Scientist: How does a nanobody grip a largely helical patch where aromatic and aliphatic side chains lie beside charged ones? It has to cover the oily groups without stranding a charge away from water. The target is a nucleotidyltransferase family protein from Brachybacterium.

Target sequence: MDAEVVTHQPTVTLQDVRAAAPRIRSVVKKHRGTGRVLVFGSVARGTTSRASDVDLLVEFESAASYFDLIAAQLELSDELGVPVDVMSLGARGRAADHARAQAVALT

Starting nanobody: EVQLVESGGGLVQTGGSLRLSCTASGSIRIIVAAGWYRQVPGTQYELVAGILPGGEIKYEDSVKGRFTISRDNAKNTLYLQMNSLKPEDTGMYYCAGALDDDDYVSWGQGTQVTVSS

Here is the predicted structure of the unmutated complex.
Amino acid sequence: MDAEVVTHQPTVTLQDVRAAAPRIRSVVKKHRGTGRVLVFGSVARGTTSRASDVDLLVEFESAASYFDLIAAQLELSDELGVPVDVMSLGARGRAADHARAQAVALT
Amino acid sequence: EVQLVESGGGLVQTGGSLRLSCTASGSIRIIVAAGWYRQVPGTQYELVAGILPGGEIKYEDSVKGRFTISRDNAKNTLYLQMNSLKPEDTGMYYCAGALDDDDYVSWGQGTQVTVSS
């Protein structure tokens, strides 16, 4: 699976991710997401270093499984042309707590 | 840093069989759910077969009875036995797994399966 950068070189910004919000929500909803998405990580912080990943917190329906998360991550990476990491908004643990604390709304 | 490597794809005639393998390498972590996904040209990614943490196995309806997912923990390998292959099974097949409670996903580069009539 090849990732292609479809818009901005050399970095992906929060503005780039927000411009893709309709596409992101469409993919997420296909995979039992509710449509609520937050951005975290270097893109959310506006870090000047080259960002190669887009980190998203996604709210999933109660009937969703890990397989929905995996499918969403695969499709989003393909759709955006860059690596996308998906974390469940309801996940437990230190990494999830940290992500939620720094996250900003997609829109 | 788990790396998943798929193999076993290729060109086969309708009615034939292939066995896909997916071997994890690098640092070993607990894989809580693992499965095979495919992207048929012009379509979205779909789960073909998966194993949930409790051992429940799921198959996409069109492959039930023809495909069998299995796992060999001693070899850290996930398999997909594909029998009675059809042209509609043509696509790029990916092995993917969710690692323990980190909610991160690992997957490989994919292996091409082409079924000719």

Colleague: All structures and binding effects here are predictions, not measurements. Numbering runs sequentially along each chain, without an antibody scheme. At the start, the binder's CDR loops touch target Tyr66, Phe67, Ile70, Gln73 and Asp85, while its framework residues Tyr37, Tyr45 and Trp107 gather around target Leu74.

Scientist: The first step is G50D/K58R, in CDR2. Binder Gly50 grazes target Phe67, and binder Lys58 lies against the same ring. What happens?

Colleague: It comes out behind in the prediction, with no reliable pose. A carboxylate may be unwelcome beside an aromatic ring, but neither replacement is tested alone.

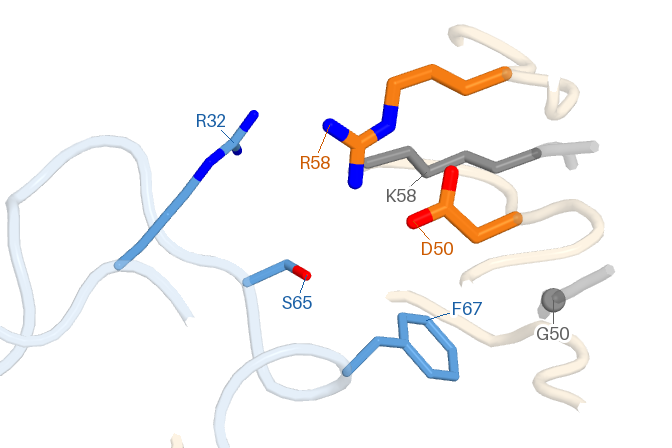
G50D/K58R near target Arg32, Ser65 and Phe67, with old side chains gray, new ones orange and target residues blue. These views use one predicted model apiece and draw its polar contacts as dashes; the description keeps to bonds found in a majority of the models.

Scientist: What about K58D/A96I/V105N? Besides removing that lysine, it changes binder Ala96, which brushes target Ile70, and binder Val105, which rests on target Ile70 and Gln73.

Colleague: That is a predicted loss. The binder's placement is uncertain, so I can only suggest that polar groups suit these greasy neighbors poorly.

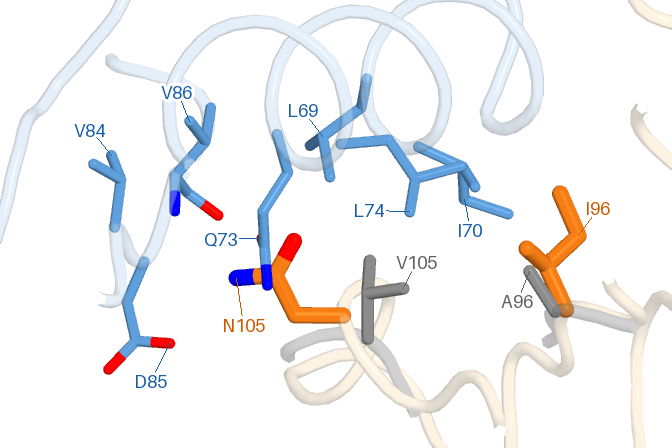
V105N and A96I laid onto the earlier pose, near target Leu69, Ile70, Gln73 and Leu74.

Scientist: And A96R alone, replacing the alanine at the edge of target Ile70?

Colleague: It is expected to reduce affinity. No dependable pose emerges, but a long, charged arginine probably fits badly where a methyl group sits.

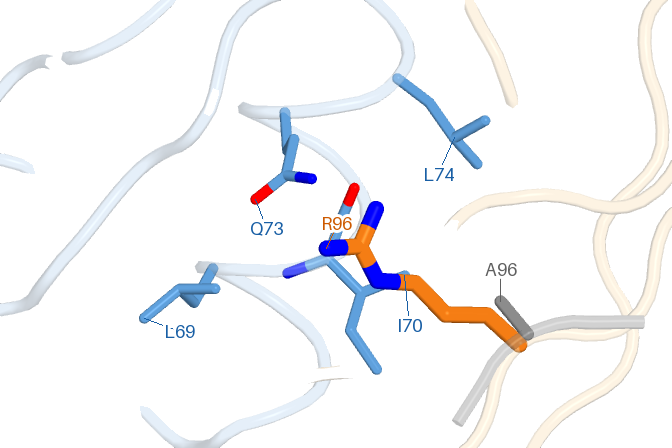
A96R laid onto the earlier pose, beside target Leu69, Ile70, Gln73 and Leu74.

Scientist: G50D/L52F/V105K changes binder Gly50 and Leu52, both at target Phe67, and the valine on target Ile70 and Gln73. How does it fare?

Colleague: The prediction puts it behind the start, and its contacts cannot be trusted. Two new charges near nonpolar surface could outweigh anything the phenylalanine offers.

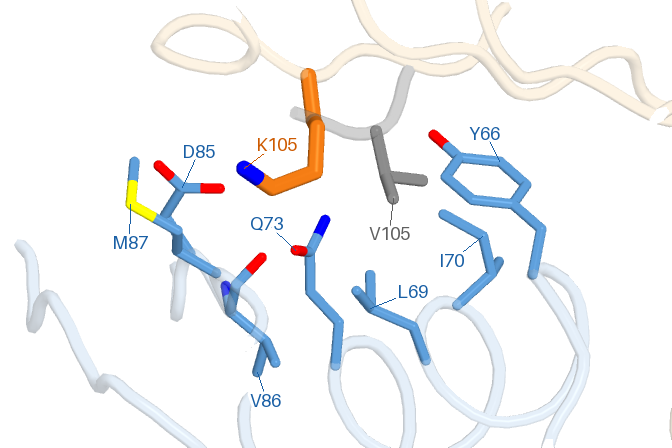
V105K among target Tyr66, Leu69, Ile70, Gln73 and Asp85.

Scientist: D101Q/V105S replaces that valine again, along with binder Asp101, which lightly touches target Arg92.

Colleague: A predicted loss, without a convincing pose. Serine offers less nonpolar surface than valine, and glutamine gives up a possible attraction to the arginine. Either might matter.

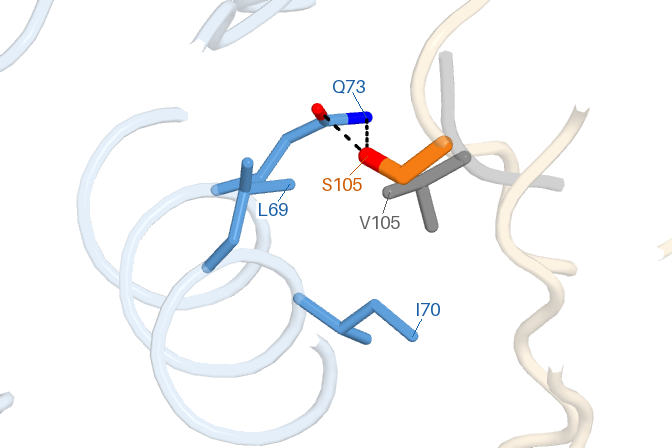
V105S beside target Leu69, Ile70 and Gln73.

Scientist: Take G50D/L52R, where the glycine skims target Phe67 and the leucine presses against it.

Colleague: Affinity is expected to fall, and the complex is poorly defined. Both new groups are charged, so shedding their water beside that ring may be costly.

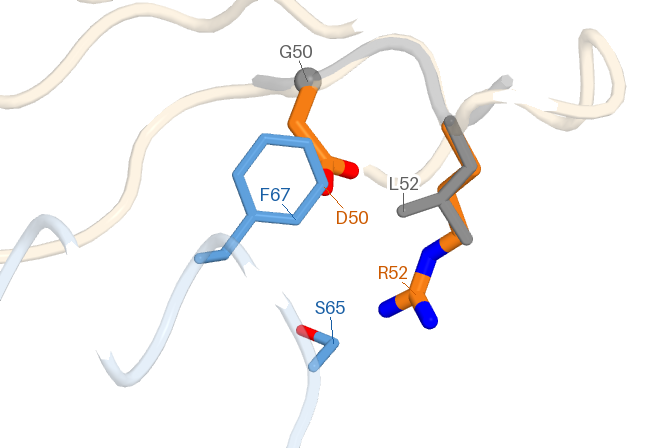
G50D/L52R laid onto the earlier pose, near target Ser65 and Phe67.

Scientist: How about L52R/D101T, changing the leucine on target Phe67 and the aspartate near target Arg92?

Colleague: It comes out behind in the prediction, so the start remains the running best. With no trustworthy pose, contacts cannot tell us which replacement is responsible.

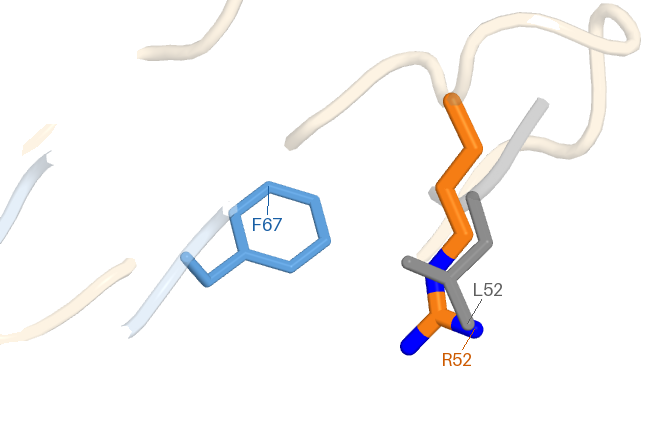
L52R beside target Phe67.

Scientist: Next is A34I/D103L. Binder Ala34 just reaches target Phe67, while binder Asp103, in CDR3, makes glancing contact with target Tyr66, Leu69, Val86, Ser88 and Ala91.

Colleague: This is a predicted gain, and both replacements enter the running best. Binder Leu103 settles against target Tyr66 and Ala91, while binder Ile34 still only grazes target Phe67. Leucine plausibly suits this mostly nonpolar patch better than aspartate, though the isoleucine may contribute too.

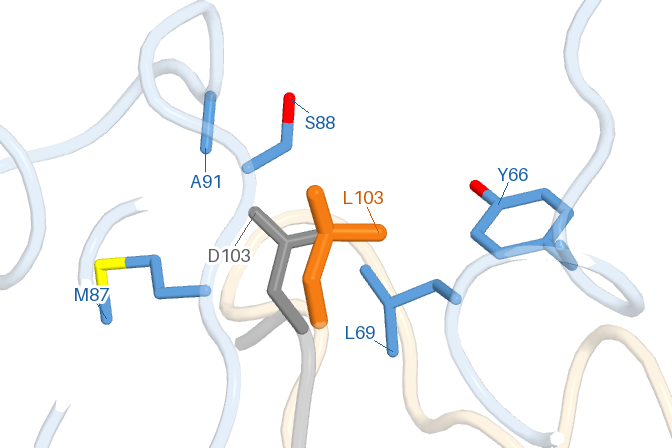
D103L among target Tyr66, Leu69, Met87, Ser88 and Ala91.

Scientist: Then L52E/I57A/Y104L? Binder Leu52 leans on target Phe67, while binder Ile57 and Tyr104 have no persistent target contact in the running best.

Colleague: It comes out ahead in the prediction, and all three carry forward. Binder Glu52 only brushes target Phe67, and binder Ala57 and Leu104 make no lasting contact in this model. The contacts do not explain the gain.

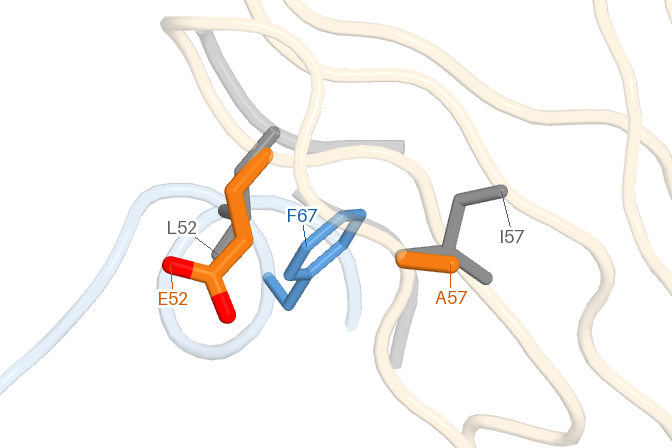
L52E and I57A with target Phe67.

Scientist: What does D102T do alone? Binder Asp102 sits at the fringe of target Met87 and Ala95.

Colleague: It is expected to enhance affinity and is kept. Binder Thr102 rests on target Met87, probably because its methyl group suits methionine better than a carboxylate does. The neighboring binder Asp101 now contacts target Ser88 and Ala91, forming a backbone-to-backbone hydrogen bond with the serine. Meanwhile, binder Ala98 and Val105 loosen from target Ile70, and the valine also from target Gln73, suggesting that CDR3 shifts.

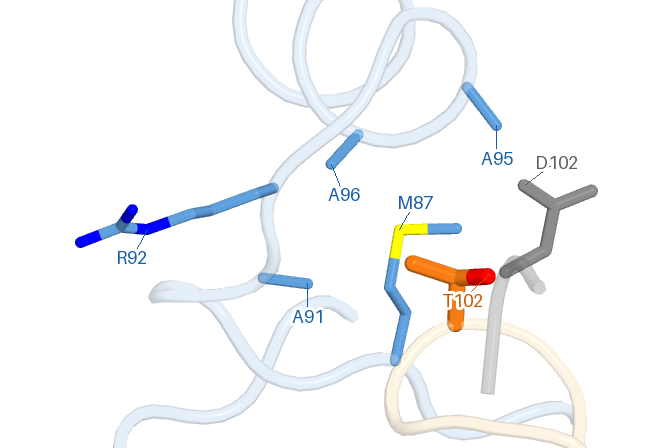
D102T near target Met87, Ala91, Arg92, Ala95 and Ala96.

Scientist: Consider E52T/P53K/D100L. Binder Glu52 brushes target Phe67, binder Pro53 sits against target Tyr66, and binder Asp100 grazes that tyrosine.

Colleague: The result is a predicted loss. Binder Thr52 gains contact with target Phe67, but binder Lys53 leaves the surface and binder Leu100 stays peripheral. The bond to target Ser88 disappears, as does binder Tyr37's packing against target Phe67. Those losses may outweigh renewed contact with target Ile70 and Gln73.

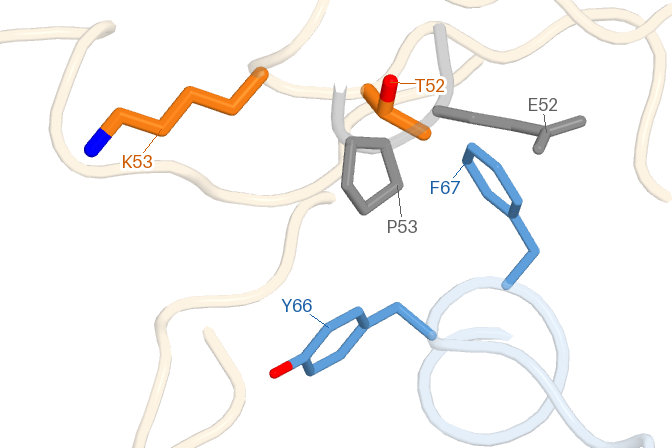
E52T and P53K beside target Tyr66 and Phe67.

Scientist: And A98G/D101Q/T102K? In that order, the old residues touch target Tyr66, target Ser88 and Ala91, and target Met87.

Colleague: It falls behind the running best in the prediction. Binder Lys102 still lies on target Met87, but binder Gly98 only skims target Tyr66 and Ile70. Binder Gln101 loses the serine bond and merely grazes target Arg92. A less securely seated CDR3 is a plausible reason.

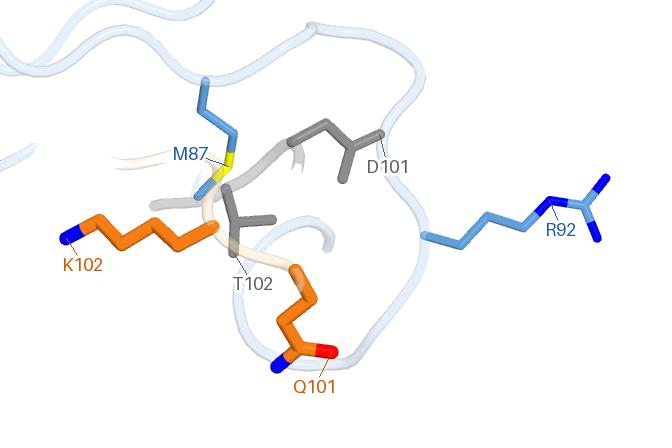
D101Q and T102K near target Met87 and Arg92, with the old binder laid onto the new pose.

Scientist: G50S/P53V/L104F changes the glycine near target Phe67, the proline on target Tyr66, and binder Leu104, which by now nestles against target Leu69, Ile70 and Gln73.

Colleague: Here the predicted loss is large. Binder Ser50 and Glu52 contact target Phe67, but binder Val53 disengages and binder Phe104 scarcely reaches target Gln73. Hydrogen bonds to target Glu75 and Ser88 also go. The rigid ring may not fit where leucine does, and removing proline may reshape CDR2.

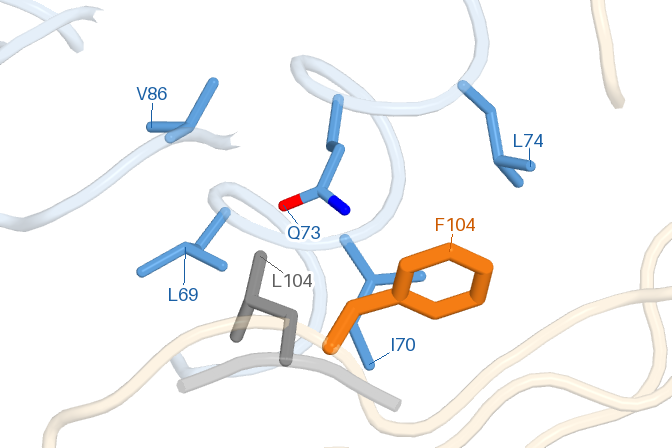
L104F among target Leu69, Ile70, Gln73, Leu74 and Val86.

Scientist: What of A33V/I34F/G97L? Binder Ala33 lies against target Tyr66 and Phe67, binder Ile34 brushes the latter, and binder Gly97 brushes target Ile70.

Colleague: It is expected to reduce affinity greatly. The larger side chains add no contact of their own. Binder Val105 regains target Ile70 and Gln73, but binder Ala98 slips off target Tyr66, and the bonds to target Glu75 and Ser88 vanish. The added bulk probably displaces the loops.

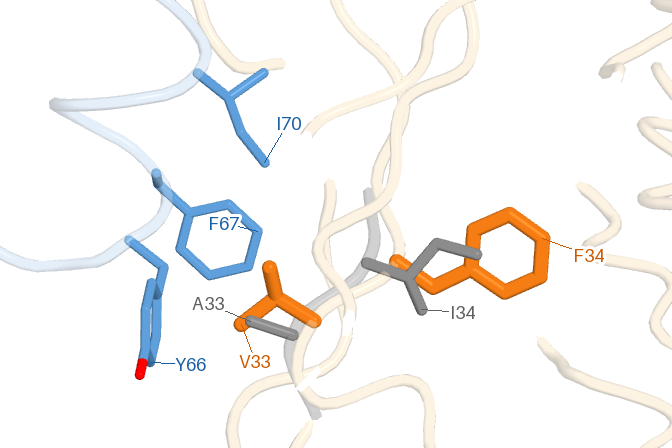
A33V and I34F near target Tyr66, Phe67 and Ile70.

Scientist: How does R29L/D101A compare? Binder Arg29 has no stable target contact, while binder Asp101 touches target Ser88 and Ala91 and makes that backbone bond.

Colleague: It comes out ahead in the prediction and becomes the running best. Binder Ala101 gives up the packing but keeps the bond to target Ser88, which uses no side-chain atoms. Binder Leu29 stays off the target. Removing a partly buried charge might help, but the contacts do not settle which replacement matters.

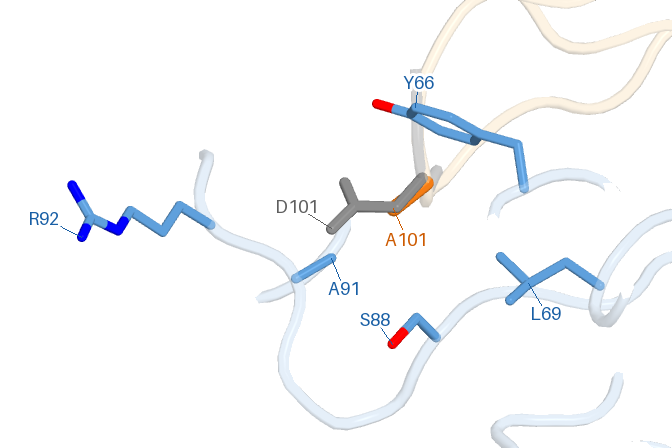
D101A near target Tyr66, Leu69, Ser88, Ala91 and Arg92.

Scientist: And V32L/A98L, where both old residues rest on target Tyr66?

Colleague: That gives a predicted loss. Binder Leu98 reaches target Tyr66 and Ile70, but binder Leu32 only grazes the tyrosine. The bonds to target Glu75 and Ser88 are lost, along with binder Thr102's contact with target Met87. Longer side chains may push CDR3 out of place.

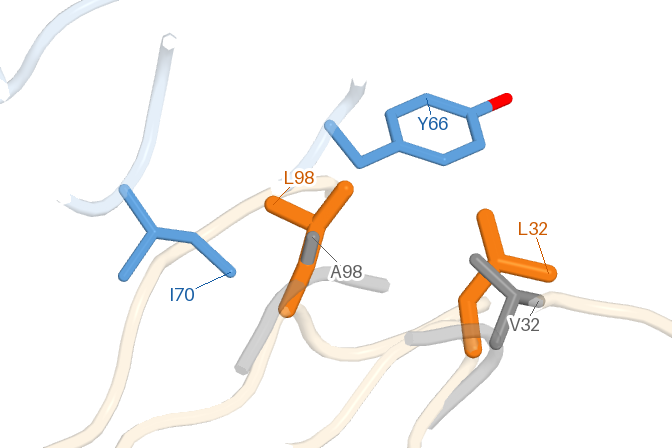
V32L/A98L beside target Tyr66 and Ile70.

Scientist: Which design is best overall?

Colleague: The one carrying R29L/A34I/L52E/I57A/D101A/D102T/D103L/Y104L. It comes out far ahead of the start in the prediction, with moderate confidence in its modelled interface.

Final nanobody: EVQLVESGGGLVQTGGSLRLSCTASGSILIIVAIGWYRQVPGTQYELVAGIEPGGEAKYEDSVKGRFTISRDNAKNTLYLQMNSLKPEDTGMYYCAGALDATLLVSWGQGTQVTVSS

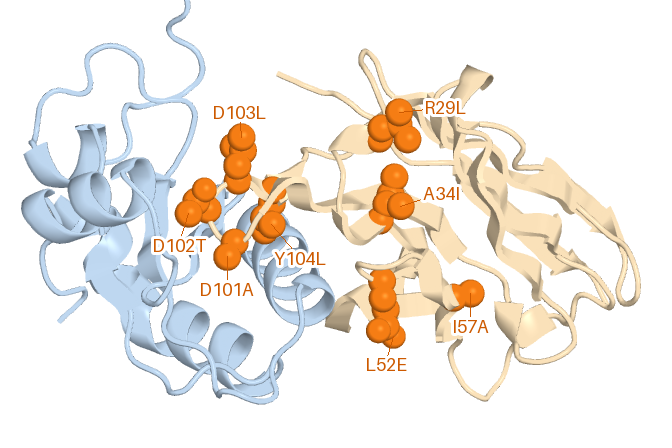
The whole final complex, with the target pale blue, the binder pale orange and side chains that differ from the start as orange spheres.

Scientist: So what does this target want from a binder?

Colleague: The predictions favor compact nonpolar side chains around target Tyr66 and Phe67, supplied by binder Val32, Ala33, Leu47, Pro53 and Ala98. The binder's aromatic Tyr37, Tyr45 and Trp107 cover the helix around target Leu74, while binder Gln39 and Gln44 hydrogen-bond to target Asp78 and Lys30, respectively. No step tests those framework positions.

In CDR3, they favor uncharged residues: threonine at 102 against target Met87, leucine at 104 against target Leu69, Ile70 and Gln73, leucine at 103, and alanine at 101 with its backbone bonded to target Ser88. Only the threonine's benefit is isolated.

They disfavor arginine at binder position 96. More tentatively, since these changes come in combinations, they disfavor replacing binder Gly50 or Pro53, putting polar residues at 105, and adding bulk at 32, 33, 97 or 98. Once the backbone bond to target Ser88 forms, every losing step gives it up, so the predictions favor preserving that loop's position over gaining contact elsewhere.